A histidine immediately behind the amino-terminal methionine marks one edge of the binding site on the target, the hydrogenase maturation factor HypA from the Terrabacteria group. From there the site runs along a helix and an exposed strand.

The target sequence is MHELGIVFHIAKMVENAARQNNVKRIAKVTLEIGEVSAIVNDYLEDCWNWNAKKSELLKDSKLEIINIKAVSYCDACHKEYETVKYGKICPFCGSSNTYLLRGNEANLKEIAVYDDKINKHSKK

The starting 65-residue minibinder is QRIIPYNINFKDLVRLLSLLEEIIKTGSKRAEKEFVELFKRLIKESKNTEIYYSFMEVYEEFLKQ

In silico complex, binder last:
């Protein structure tokens, strides 16, 4: 799908952050992905692993995905409900006057880096 | 290990990719116009050449398909 384009963009952001912080290697990249974001997590992970092999900075890094549950709100009865279970129709009153509160997120949350630039001789 | 918090939203990138797919599938002139407008707005608001290069890479990769 478009997961490769997302991976290219994230890798560029991570490369910029590494340069600014004088980091040689990335251990992990953490994303927040909404349940209804239309992003296929397995494809995203496959694309990341393929791209990471090409980079000394990203080599052997892991992609962590935090899923955010989709929740909708009903304007007719003022209740929240699980979007995936019930869709557009409120399970409490049957109204279609509903909208998504959360679950379409796409965020680069954080990166984990190694600090190995100064160690000539590690004692620990 | 050290954690660097970022909290950078990339939903606009996802929307750009969705518009590109619609253009390819349907030839929609409306989707093409929306893509160009969104792309221009993101470049203008970012003022960051790194973001520009990231979007250009996505666009070029899309055209190869």
């Amino acid at each position: 799908m478009h997961e490769l384009g997302i991976v290219f963009h994230i890798a560029k952001m991570v490369e910029n952050a590494a340069r600014q912080n004088n980091v040689k290697r990335i251990a992990k990249v953490t994303l927040e992905i909404g349940e209804v974001s239309a992003i296929v997590n397995d494809y995203l992970e496959d694309c990341w692993n393929w791209n990471a092999k090409k980079s000394e900075l990203l080599k052997d890094s892991k992609l962590e995905i935090i899923n955010i549950k989709a929740v909708s709100y009903c304007d007719a009865c003022h209740k929240e409900y699980e979007t995936v279970k019930y869709g557009k129709i409120c399970p409490f009153c049957g109204s279609s006057n509903t909208y998504l509160l959360r679950g379409n997120e796409a965020n680069l949350k954080e990166i984990a880096v190694y600090d190995d630039k100064i160690n000539k001789h590690s004692k620990k | 290990q050290r954690i660097i918090p970022y909290n950078i939203n990339f939903k606009d990138l996802v929307r750009l990719l969705s518009l590109l797919e619609e253009i390819i599938k349907t030839g929609s002139k409306r989707a093409e116009k929306e893509f160009v407008e969104l792309f221009k707005r993101l470049i203008k608001e970012s003022k960051n050449t790194e973001i520009y290069y990231s979007f250009m890479e996505v666009y070029e990769e899309f055209l190869k398909q």

All structures here are computed, and each effect on binding is a judgement drawn from a predicted interface, not a measurement.

Initially, the binder's amino-terminal strands pair with the target backbone at Leu108, Lys109, Ile111 and Val113. Its first helix sets Phe10 against target Ile6, Ile10 and Leu31 and reaches target His2, while its third helix lies along target His9 and Lys12. Each mutant of the binder is made from, and compared with, the best design so far, called the template.

Modelling suggests that N9E+F10W+E50R lowers affinity, so the starting design remains the template. There, binder Asn9 hydrogen-bonds to target Asn107, Phe10 sits between the target's helix and strand, and Glu50 rests on target Asn16. Tryptophan may be too bulky, but the mutant cannot be placed reliably and no single mutation can be blamed.

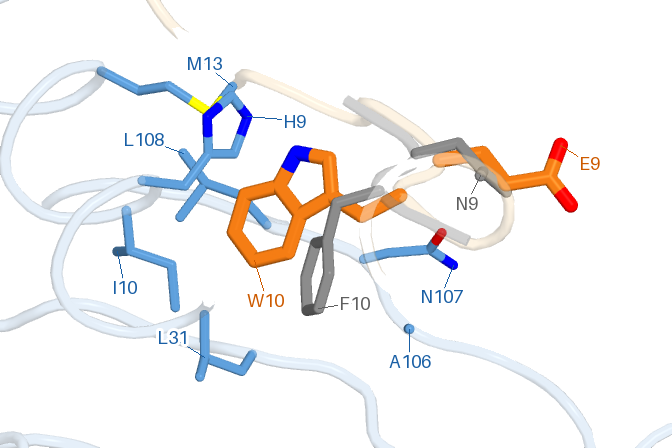
F10W and N9E near target Ile10, Leu31 and Asn107, with old side chains gray, new ones orange and target residues blue. Only one of the repeated predictions is pictured each time, with dashes for its possible hydrogen bonds; only those that persist from model to model count as bonds in the text.

The affinity prediction for R2M+N9L+L13K is a decline from the template, which stands. The mutations alter binder Arg2, Asn9 and Leu13, which meet target Val113, Asn107 and His9, respectively. Leucine cannot reproduce the asparagine's side-chain hydrogen bond, but without a dependable model the cause stays open.

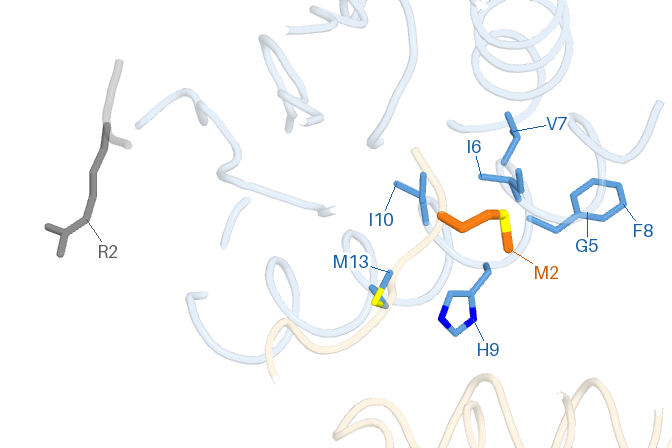
R2M, with the mutant laid onto the earlier design's pose and target residues Gly5 to Ile10 and Met13 drawn.

Versus the template, S18I is predicted to bind better, and it is carried forward. Binder Ser18 only grazes target His2, whereas isoleucine packs against it, probably because the larger nonpolar side chain can cover the ring. Binder Glu21 also gains a hydrogen bond to the backbone of target Met1.

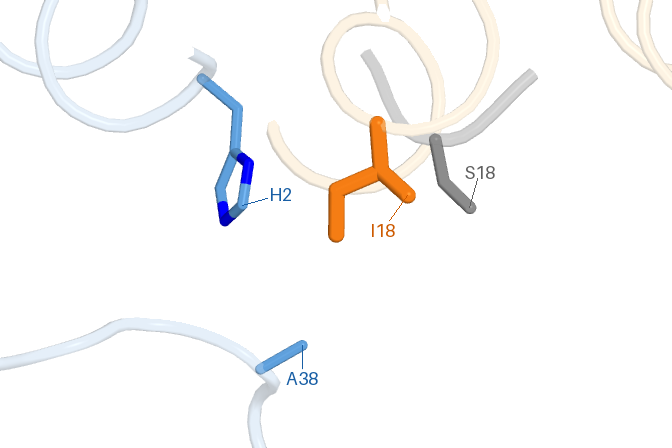
S18I beside target His2 and Ala38.

With V14L, the modelled binder retains its affinity, and the template is kept. Leucine preserves valine's contacts with target Ile6 and Ile39 and reaches His2 as well. That gain may be offset elsewhere, since binder Glu21 trades its hydrogen bond to target Met1 for packing and binder Phe10 leaves target Leu108.

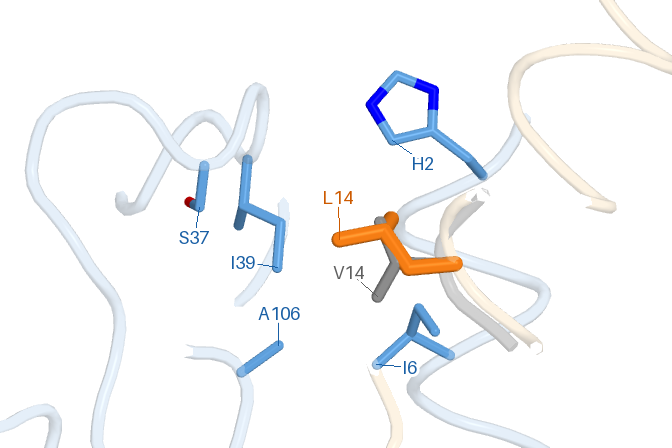
V14L among target His2, Ile6 and Ile39.

For I4S+F10M+V14F, computed affinity falls far below that of the template, and the mutant is discarded. Serine shortens a side chain that packs against target Asn21, Ile111 and Val113, while the other mutations reshape the surface facing target Ile6. Lost packing and crowding are both plausible, but no trustworthy complex emerges to distinguish them.

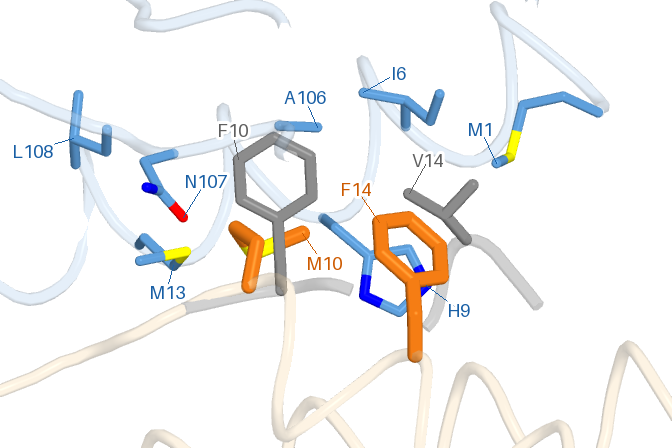
F10M and V14F near target Ile6, Met13 and Ala106.

E57Q is expected to bind as well as the template and is not adopted. Binder Glu57 forms a salt bridge with target Lys12, which the neutral glutamine scarcely reaches. The charge pair therefore seems to contribute little, as is common where water competes for both partners.

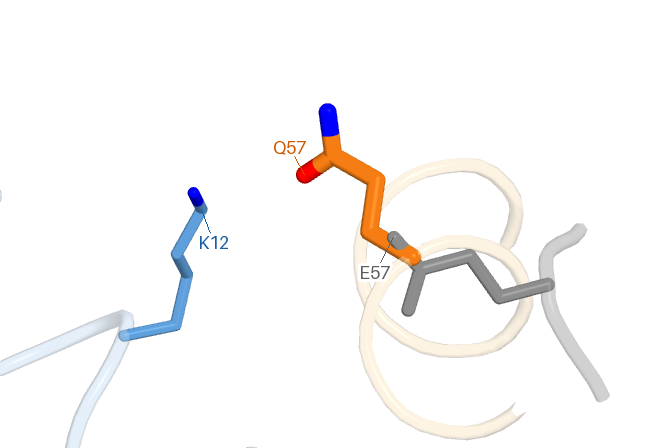
E57Q beside target Lys12, with the old binder laid onto the new pose.

Modelling indicates that E21M costs the binder much of its affinity, so glutamate stays. Binder Glu21 hydrogen-bonds to target His2 and the backbone of target Met1, a role that methionine's largely nonpolar side chain is ill suited to fill. The mutant's placement is uncertain, but this isolated change suggests that the target's amino terminus needs a polar partner.

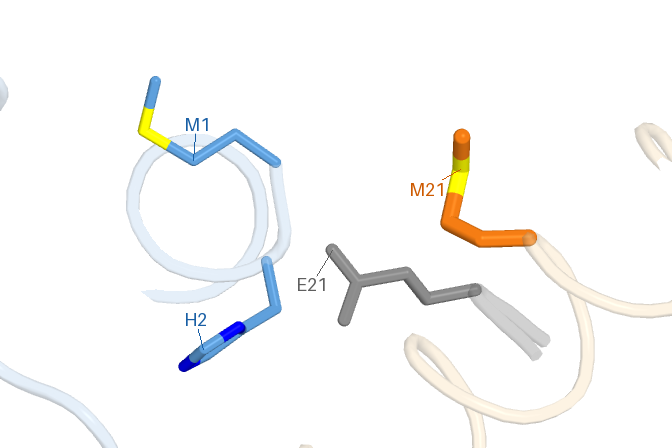
E21M beside target Met1 and His2.

The predicted affinity of E50H does not depart from that of the template, which is retained. Binder Glu50 only brushes target Asn16, and histidine finds no lasting partner, so little appears to be at stake. Binder Glu21 loses its hydrogen bond to target Met1 without evident cost.

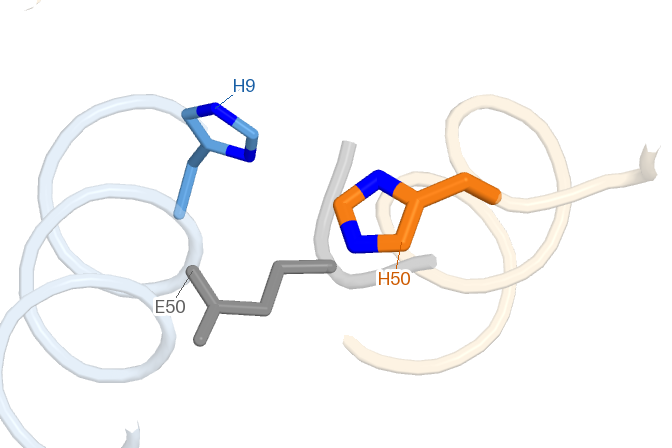
E50H with target His9, the old binder laid onto the new pose.

Against the template, Q1P+K11T is computed to bind better, and both mutations are kept. Proline packs against target Ala27 and Tyr114 just as glutamine does. Binder Lys11 rests on target Asn104, whereas Thr11 meets target Glu105 and hydrogen-bonds to the Ala106 backbone through both its main chain and its hydroxyl. Binder Arg2 also gains a salt bridge to target Asp115. Threonine may secure the end of the strand pairing, although its effect is not isolated.

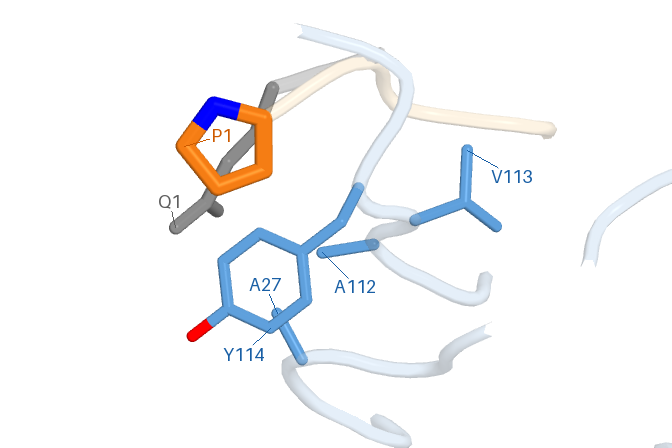
Q1P beside target Ala27 and Tyr114.

Upon Y6M, the modelled binder gains affinity and becomes the template. Methionine keeps tyrosine's packing against target Ala17 and Leu108 and its backbone bond to Lys109, and adds contact with target Glu110 and Ile111. A flexible chain probably follows the groove between helix and strand better than a rigid ring.

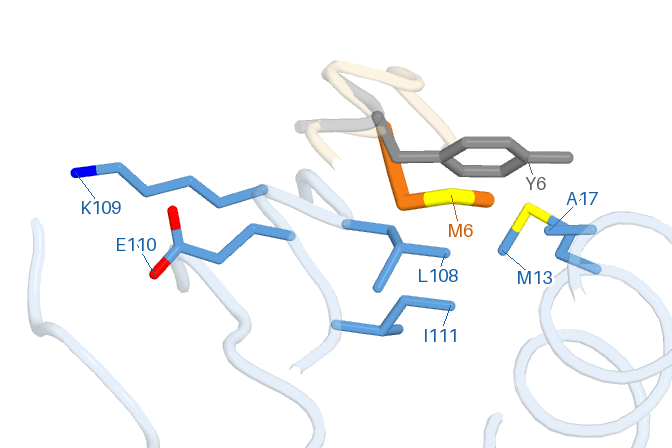
Y6M among target Ala17, Leu108, Glu110 and Ile111.

The prediction for N9V+F10Y+R15H is a drop in affinity, leaving the template in place. Valine gives up the hydrogen bond to target Asn107, and tyrosine loses phenylalanine's contacts with target residues including Ile6, Met13 and Leu31. Binder position 15 stays off the interface. A hydroxyl may be unwelcome in this nonpolar pocket, though the effects cannot be separated.

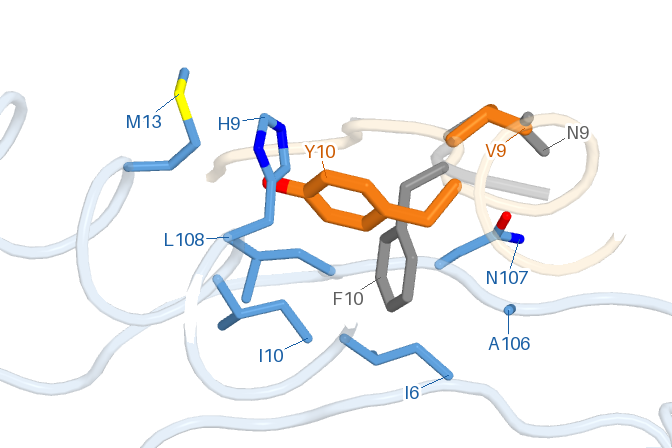
F10Y and N9V near target Ile10, Ala106, Asn107 and Leu108.

Relative to the template, E37K is predicted to bind equally well and is set aside. This position on the binder's second helix makes no persistent target contact with either charge, which presumably explains the indifference.

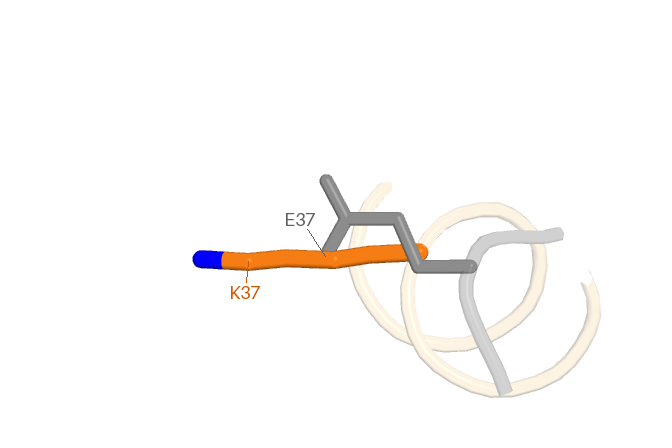
E37K, with no target residue close enough to be drawn.

Modelling suggests that R2N+I4W+I8N preserves affinity, and the template is unchanged. Binder Asn2 loses arginine's packing against target Val113, Trp4 extends to target Val23, and Asn8 adds hydrogen bonds to target His9 and Asn107. Each position keeps its backbone pairing, which may be why such different side chains are tolerated.

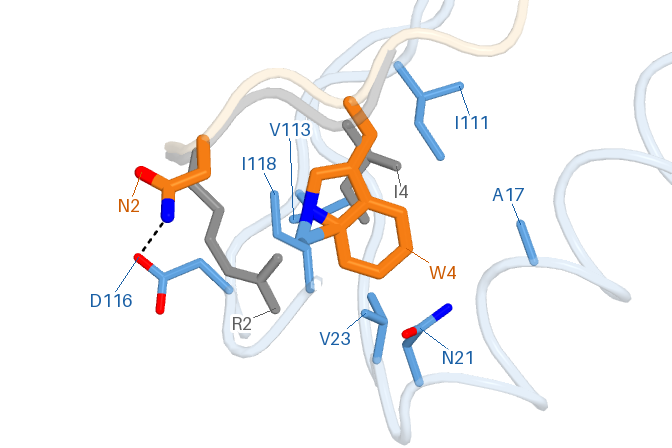
I4W and R2N near target Asn21, Val23, Ile111 and Val113.

For R2L+I4K, computed affinity is level with the template, so neither mutation is kept. Binder position 2 stops packing against target Val113, and position 4 against target Asn21 and Ile111. Their main-chain hydrogen bonds survive, again implying that this stretch relies chiefly on its backbone.

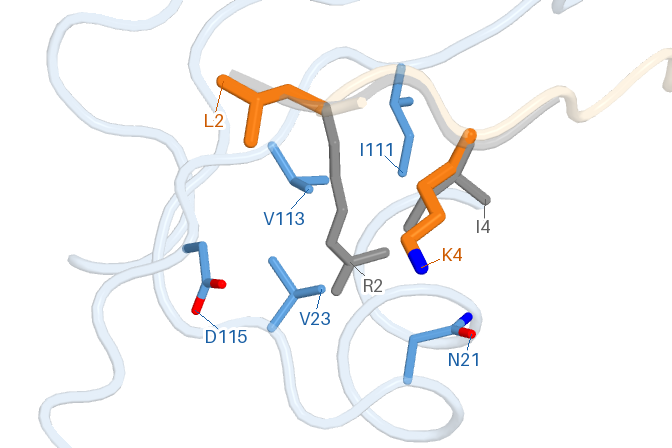
I4K and R2L near target Asn21, Ile111 and Val113.

Versus the template, I3N+F10L+T49P is predicted to bind far better, and it takes over as template. Binder Asn3 keeps contact with target Glu110 but not Ala112, and binder position 49 remains away from the target. Leu10 holds target Ile10, Met13 and Ala106 to Leu108 while relinquishing Ile6, His9 and Leu31. Meanwhile, binder Ile8, Ile51 and Phe55 gain packing against target Leu108, Met13 and His9, respectively, and binder Asn9 loses its hydrogen bond to target Asn107. The smaller leucine may let the binder settle closer, or proline may adjust the third helix.

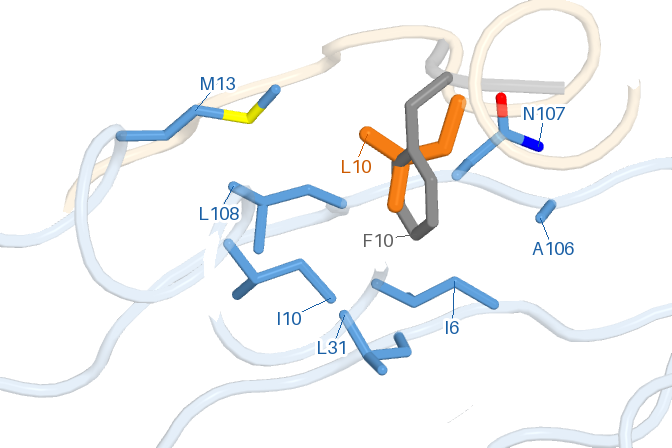
F10L among target Ile10, Met13, Ala106 and Leu108.

With R2V+I18R+I51L, the modelled binder suffers a large loss of affinity, and the template stands. Valine keeps the backbone bond to target Val113 but forfeits the packing there and the salt bridge to target Asp115. Binder Arg18 still meets target His2 and adds Ala38, while Leu51 stays on target Met13. Since other mutants tolerate replacing Arg2, the new charge near the target's amino terminus is a reasonable, unproven suspect.

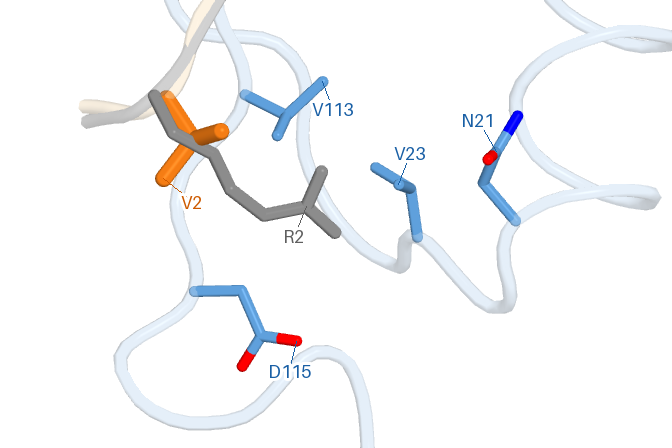
R2V beside target Val113 and Asp115.

The computed affinity of T11I+L13K+I51V declines from that of the template, and the mutant is dropped. Isoleucine loses threonine's hydrogen bonds to target Ala106, and valine no longer reaches target Met13. Binder Lys13 lies against target His9 and Met13, while binder Ser54 loses its hydrogen bond to that histidine. These losses apparently outweigh the gains, which include a salt bridge from binder Glu57 to target Lys12.

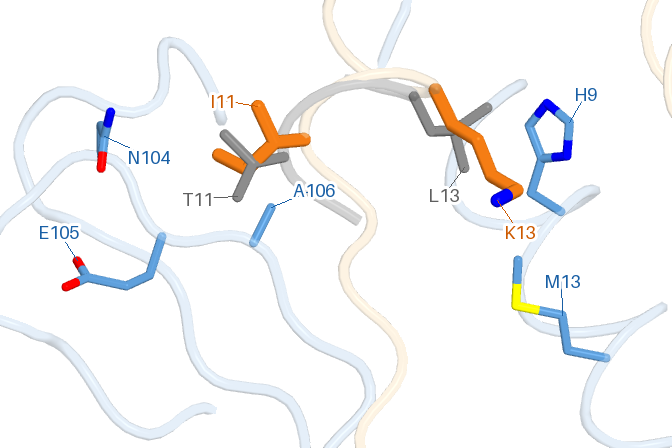
T11I and L13K near target His9, Met13 and Ala106.

Compared with the template, S46T+F55A+V58I is expected to bind better and is carried forward. Alanine removes the ring that packs against target His9, while Ile58 makes a contact there that valine lacks. Binder position 46 stays clear of the target. Binder Glu50 now packs against target Met13 in place of binder Ile51 and hydrogen-bonds to target Asn16, suggesting that the third helix reseats itself.

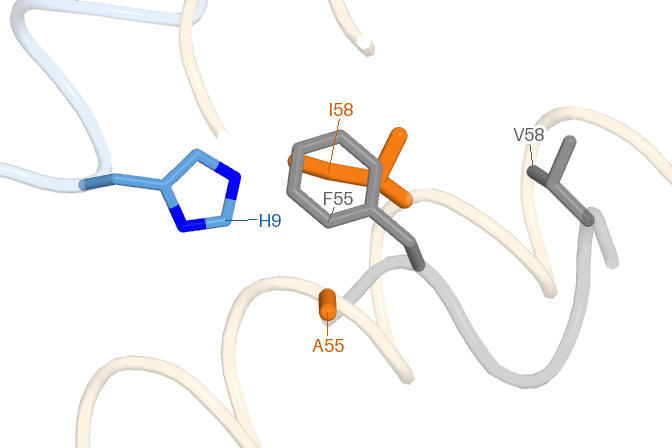
F55A and V58I beside target His9, with the old binder laid onto the new pose.

Modelling suggests that N3E+L10N+S54L sharply reduces affinity, so the template is retained. Binder Glu3 brings a like charge close to target Glu110. Asn10 keeps its backbone bond but loses leucine's packing against target Ile10 and Ala106 to Leu108, and Leu54 cannot make serine's hydrogen bond to target His9. Repulsion, an underfilled pocket and the missing bond could all contribute.

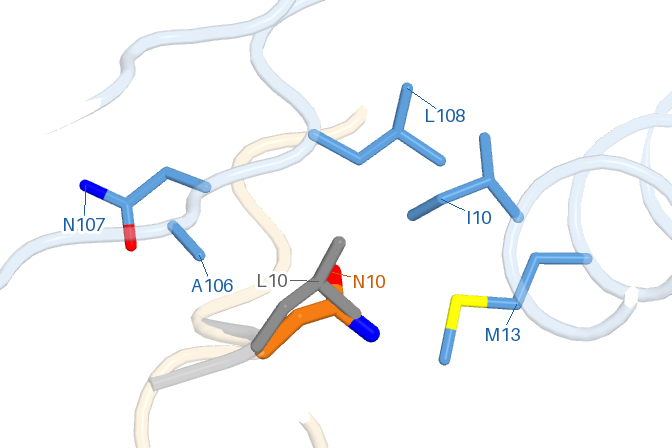
L10N among target Ile10, Met13, Ala106 and Leu108.

The best design overall carries Q1P+I3N+Y6M+F10L+K11T+S18I+S46T+T49P+F55A+V58I. It is predicted to bind far better than the starting design, through a confidently modelled interface.

Its sequence is PRNIPMNINLTDLVRLLILLEEIIKTGSKRAEKEFVELFKRLIKETKNPEIYYSAMEIYEEFLKQ

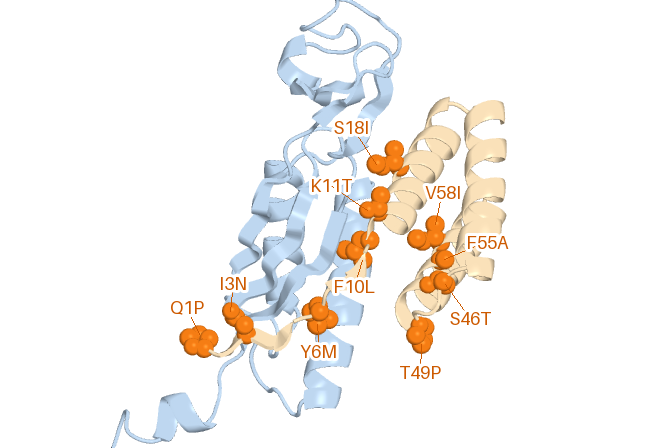
The whole final complex, with the target pale blue, the binder pale orange and side chains that differ from the start as orange spheres.

The predictions favor a binder that pairs its backbone with the target strand from Ala106 to Val113 and fills the neighbouring groove with moderately sized nonpolar side chains. Methionine suits binder position 6. Leucine at position 10 and a hydrogen-bonding threonine at 11 also appear favored, although both arrive alongside other mutations. Binder positions 2 and 4 accept varied side chains while the pairing holds. At the target's amino terminus, the models prefer nonpolar Ile18 and hydrogen-bonding Glu21 on the binder, and target His9 is well served by binder Ser54 and Ile58.

The clearest change to avoid is loss of the polar side chain at binder position 21. On the weaker evidence of combined mutations, the predictions also disfavor larger aromatic or polar residues at binder position 10, loss of the hydroxyl at 11 or 54, positive charge at 13 or 18, and negative charge at 3, beside target Glu110.